# Fitting a nanobody to a DUF167 protein

How does a binder cover a site where greasy side chains lie among charges and exposed backbone? Burying hydrocarbon pays, but each polar group stripped of water needs a new partner. Our target is a DUF167 domain-containing protein from the Patescibacteria group, and our binder is a nanobody. Every structure and binding outcome here is predicted rather than measured.

The target: MYLKILVTPHAKKETLKEIGNNRLQISVKERAERNMANSRVRELVSEHLKVPLTGVRIISGHQNPSKMISVADKYLG

The starting nanobody: QLQLVESGGGLVQAGGSMRLSCAASRNIKLYNVGWHRQAPGKQRELVAKIILSFTSYADSVKGRFTISRDNTKNTVYLQMNSLKVEDTAVYYCAAYSAEEDRYYWGQGTQVTVSS

Numbering is sequential along each chain, with no antibody scheme. Each step mutates the incumbent, the best design so far, and is judged against it.

## 1. L30F and G34P

We begin in CDR1 with L30F and G34P, a predicted loss. Binder Leu30 and Gly34 only graze target Lys50 and Gly77, respectively, and the variant cannot be placed reliably. Proline may strain the backbone, but we cannot separate the mutations.

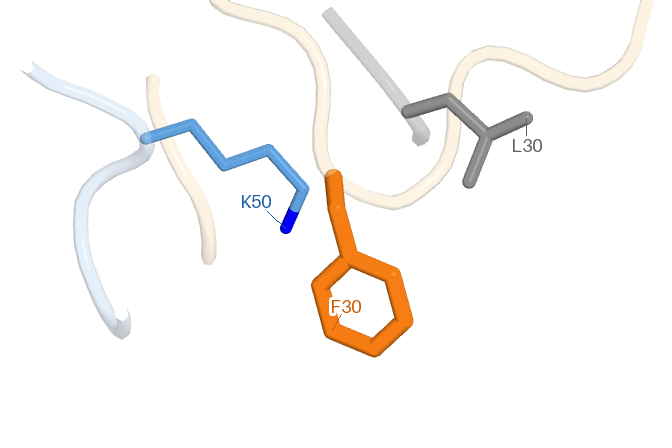
L30F, overlaid on the earlier pose near target Lys50, with the old side chain gray, the new one orange and the target blue. The close-ups each come from a single predicted structure, whose polar contacts are dashed; the description keeps to bonds found in a majority of the models.

## 2. S53Y and F54P

With S53Y and F54P in CDR2, the modelled interface deteriorates sharply. Binder Ser53 hydrogen-bonds to target Glu18 through backbone and side chain, while Phe54 nestles against target Leu3, Glu18, Asn22, Leu24 and Leu49. No dependable pose emerges, plausibly because both a polar anchor and a hydrophobic one are disturbed.

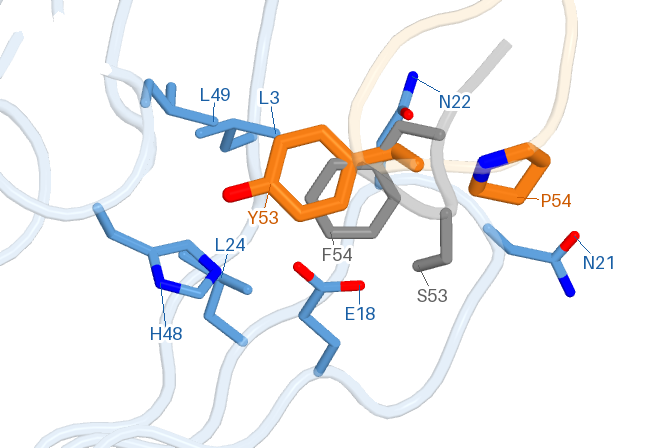
S53Y and F54P among target Leu3, Glu18, Asn22, Leu24 and Leu49.

## 3. N32D

N32D, in CDR1, is predicted to be strongly deleterious. Binder Asn32 hydrogen-bonds to the target backbone at Leu49, Lys50 and Tyr75. Aspartate has nearly the same shape but is charged and cannot donate to carbonyls, which may explain why the variant finds no convincing placement.

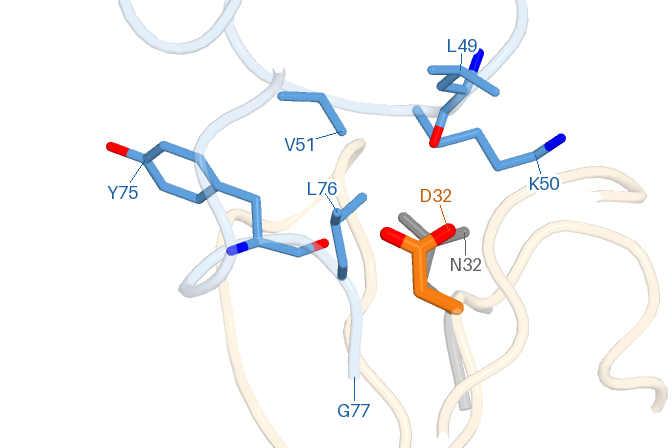
N32D, overlaid on the earlier pose, with target Leu49, Lys50, Tyr75 and Leu76.

## 4. V33L

Next door, V33L is predicted to be neutral. Binder Val33 skims target Leu76 and Gly77, and leucine skims only Gly77, so little seems at stake. The starting design remains the incumbent.

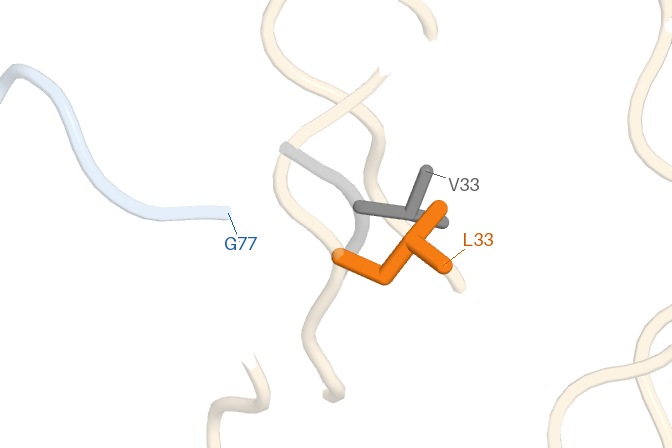
V33L beside target Gly77.

## 5. L52H and S56D

With L52H and S56D in CDR2, the modelled interface improves, and both carry forward. Binder Leu52 lies against target Glu18, His48 and Leu49. Histidine keeps the first two and hydrogen-bonds to the His48 backbone. Binder Asp56 reaches target Met1, where serine had no lasting contact. Either addition could be responsible.

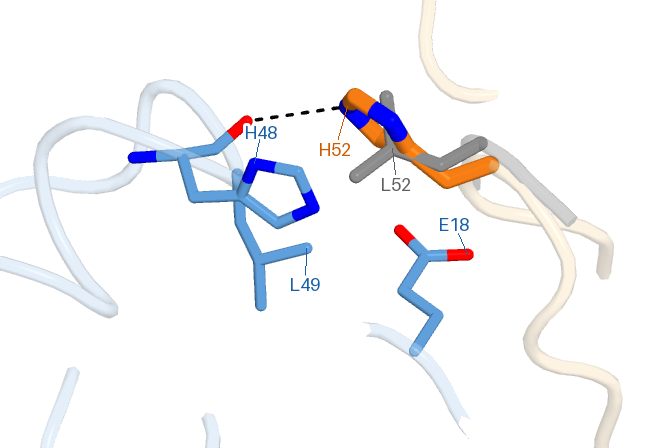
L52H with target Glu18, His48 and Leu49.

## 6. L30D

L30D, in CDR1, leaves predicted affinity about level. Leucine has no consistent partner, whereas aspartate forms a salt bridge with target Lys50. Meanwhile binder Tyr103 loses its packing against target Lys74 and its bond to the Gly77 backbone, perhaps cancelling the benefit. We keep the incumbent.

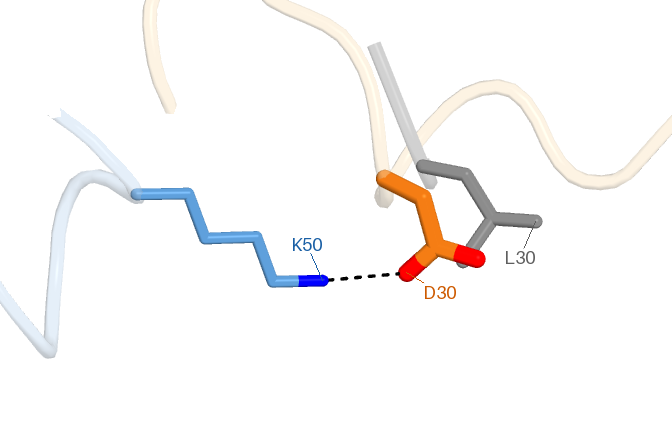
L30D beside target Lys50.

## 7. N32H

N32H is a predicted gain and joins the incumbent. Like the asparagine it replaces, binder His32 hydrogen-bonds to the target backbone at Leu49 and Tyr75 and rests against Leu76. Histidine can still donate, unlike aspartate, but these unchanged contacts do not explain its advantage.

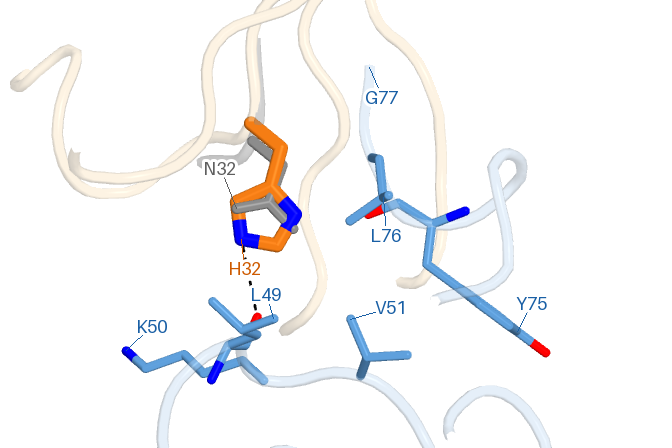
N32H with target Leu49, Tyr75 and Leu76.

## 8. I51M and F54L

Predicted affinity is much lower with I51M and F54L in CDR2. Binder Met51 keeps target Met1 and Leu76 and adds Leu49, while Leu54 retains all of phenylalanine's neighbours. Elsewhere, binder His52 loses its bond to target Glu18, and Tyr103 its packing against target Lys74. Touching the same residues may not mean filling the space equally well.

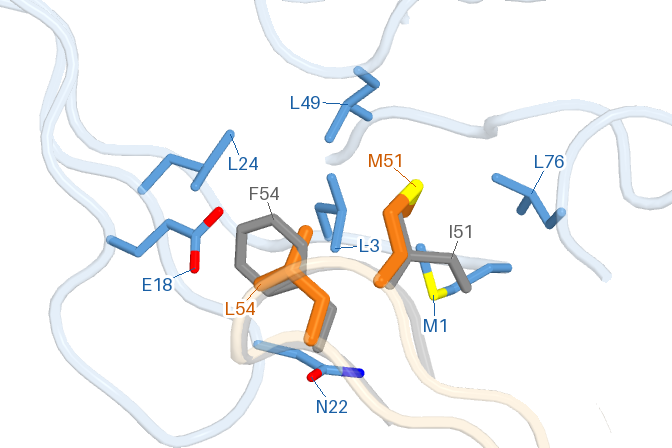
I51M and F54L among target Met1, Leu3, Leu24, Leu49 and Leu76.

## 9. H52T and S53Y

H52T with S53Y is a large predicted loss. Binder His52 and Ser53 both hydrogen-bond to target Glu18, and the variant has no trustworthy pose. Threonine may be too short for this network, or tyrosine too bulky.

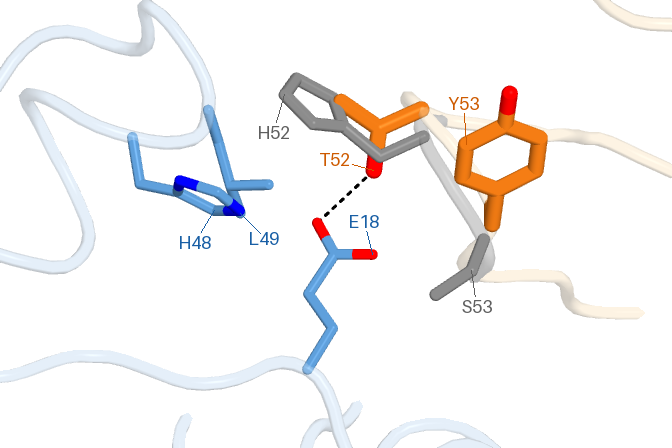
H52T and S53Y with target Glu18, His48 and Leu49.

## 10. Y96F and A98G

In CDR3, Y96F with A98G is predicted to be harmful. Binder Phe96 still meets target Tyr75, but Gly98 hardly reaches target Lys50, where alanine packed. Contacts also shift elsewhere: some form, but binder Lys49 loses its salt bridge to target Asp73, and binder His32 and His36 each lose a bond to the target backbone.

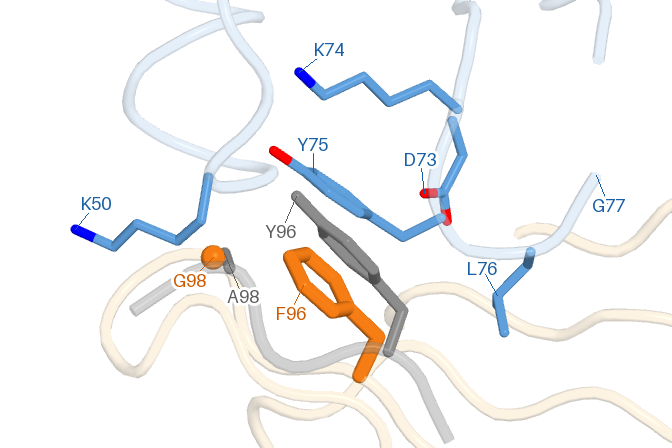
Y96F and A98G with target Lys50 and Asp73 through Gly77.

## 11. H52V and F54L

Back in CDR2, H52V and F54L make the modelled interface deteriorate badly, leaving the pose uncertain. Valine cannot reproduce histidine's hydrogen bonds to target Glu18 and His48, and leucine may fit the patch around target Leu3 and Leu24 less well than a flat ring.

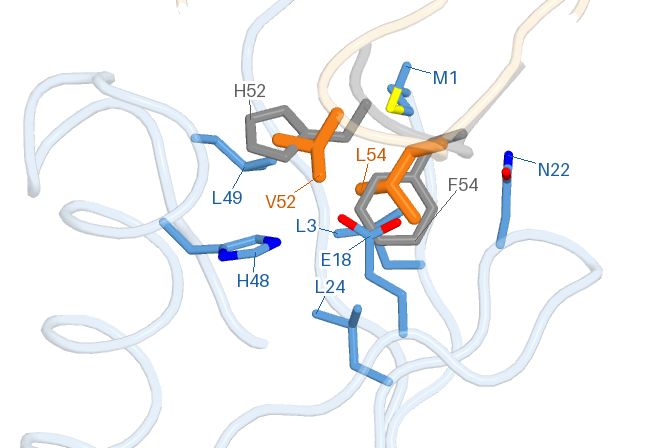
H52V and F54L among target Leu3, Glu18, Leu24, His48 and Leu49.

## 12. I51L and F54G

I51L plus F54G is predicted to be severely deleterious. Binder Ile51 sits against target Met1 and Leu76, and we have no reliable view of the variant. Deleting the binder's Phe54 ring seems the likelier cause, though it is not tested alone.

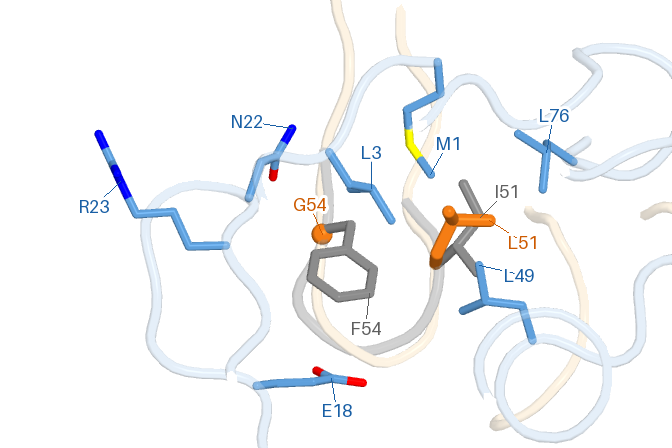
I51L and F54G, overlaid on the earlier pose, with target Met1, Leu3, Leu49 and Leu76.

## 13. L30D and Y103K

L30D returns with Y103K in CDR3, and predicted affinity is higher. Both enter the incumbent. Binder Asp30 now only brushes target Lys50. Binder Tyr103 had packed and hydrogen-bonded with target Lys74 and Gly77, whereas lysine merely grazes Leu76.

Elsewhere, binder Ile51 and His52 gain target Leu49, and Tyr96 gains target Lys74, while other contacts vanish. The interface may be resettling, but the contacts offer no clear explanation. L30D alone was neutral in an earlier background, which hints at Y103K or the combination.

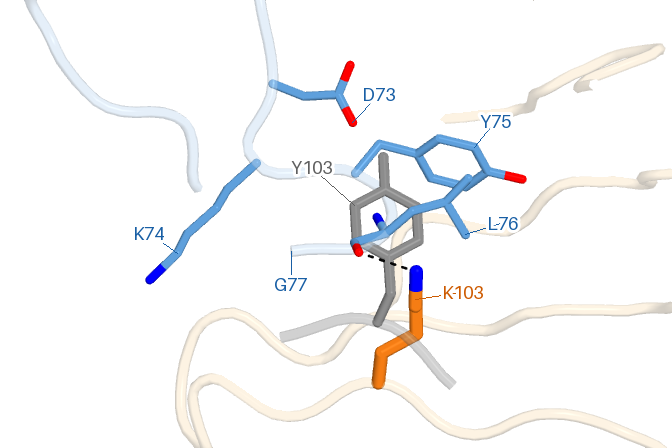
Y103K beside target Asp73 through Gly77.

## 14. D30S and A98L

D30S and A98L bring a steep predicted loss. Binder Ser30, like aspartate, scarcely meets target Lys50. Binder Leu98 keeps alanine's contact with Lys50 and extends to target Val51 and Pro52. Added contacts do not explain a loss, although the bulk might hinder seating.

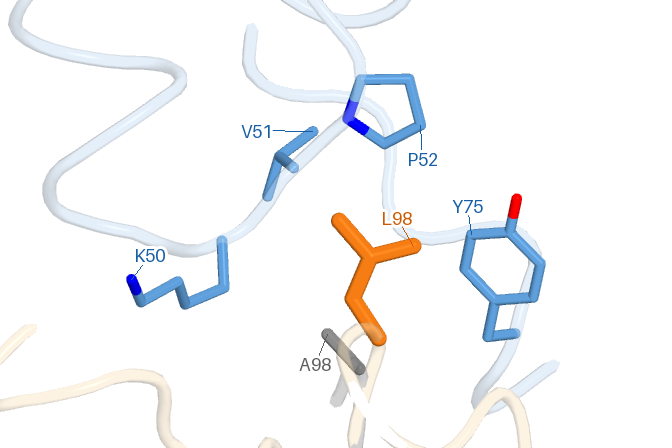
A98L with target Lys50, Val51, Pro52 and Tyr75.

## 15. H52L and A94W

H52L, together with A94W in CDR3, is predicted to be very harmful. Binder Leu52 still touches target His48 and Leu49 but forfeits the hydrogen bonds to Glu18 and His48. Binder Trp94 presses against target Gly77, where alanine only skimmed Tyr75 and Leu76. Among other shifts, binder Asp101 loses its salt bridge to target Lys74. Lost polar bonds and added bulk are both plausible causes.

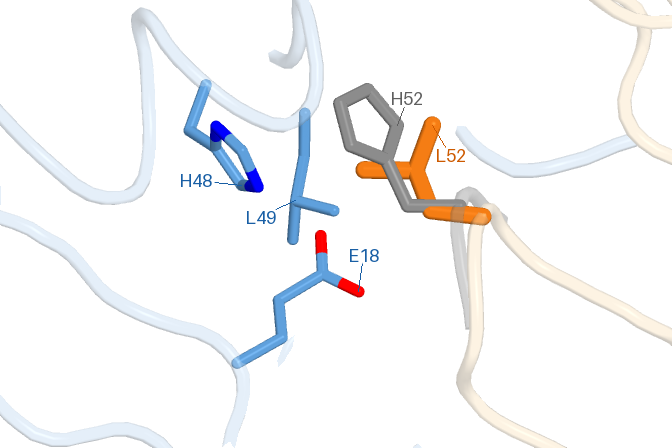
H52L with target Glu18, His48 and Leu49.

## 16. H32G

With H32G in CDR1, predicted affinity is lower. Binder His32 bonds to the backbone of target Leu49 and leans on Asp73, while glycine makes only glancing contact with Asp73 and Leu76. Binder Ala98 also slips from target Lys50 to Pro52, suggesting that histidine helps position the interface.

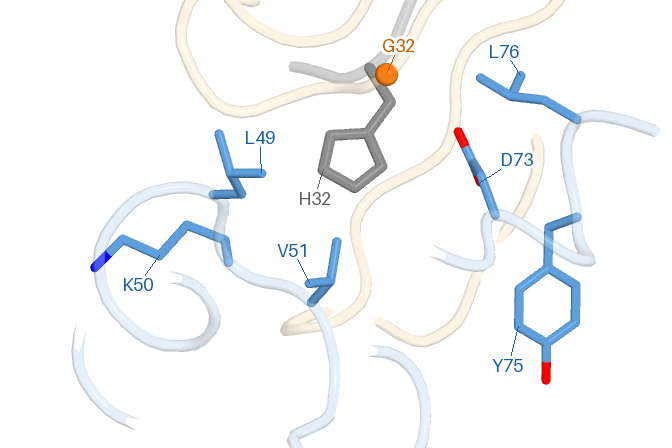
H32G with target Leu49, Lys50, Asp73 and Leu76.

## What this target wants

The best design is the incumbent from step 13, carrying L30D, N32H, L52H, S56D and Y103K. Its predicted affinity is far higher than the start's, and its interface is modelled with moderate confidence.

Its sequence: QLQLVESGGGLVQAGGSMRLSCAASRNIKDYHVGWHRQAPGKQRELVAKIIHSFTDYADSVKGRFTISRDNTKNTVYLQMNSLKVEDTAVYYCAAYSAEEDRKYWGQGTQVTVSS

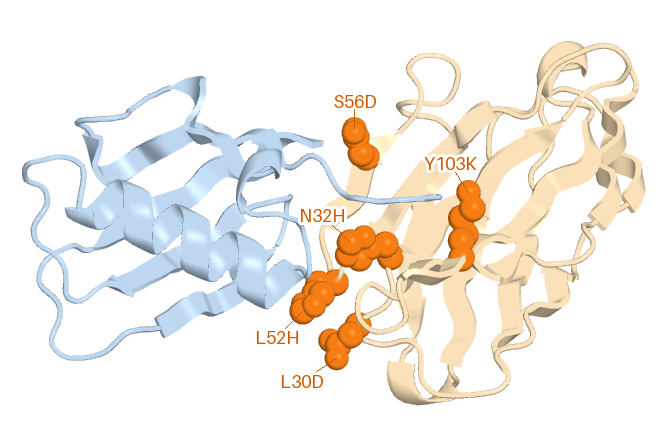
The final complex, with the target pale blue, the binder pale orange and the side chains that differ from the start as orange spheres.

The predictions favor a CDR2 that pairs hydrophobic packing with hydrogen bonds. Binder Ile51 and the aromatic Phe54 together cover target Met1, Leu3, Leu24 and Leu49, while the polar His52 and small Ser53 engage target Glu18. Every variant replacing Phe54 or Ser53 fares far worse, though each carries a second mutation.

At binder position 32, they favor a hydrogen-bond donor facing the target backbone, with histidine ahead of asparagine. Aspartate and glycine are both predicted losses, and single mutations support these comparisons.

Around this core, the model pairs charges: binder Lys49 with target Asp73, and binder Glu99 and Asp101 with target Lys50 and Lys74. On the weaker evidence of paired mutations, the predictions favor keeping alanine at binder positions 94 and 98, and avoiding proline at 34 and 54 or bulk at 53. Extra contacts alone do not guarantee a predicted gain.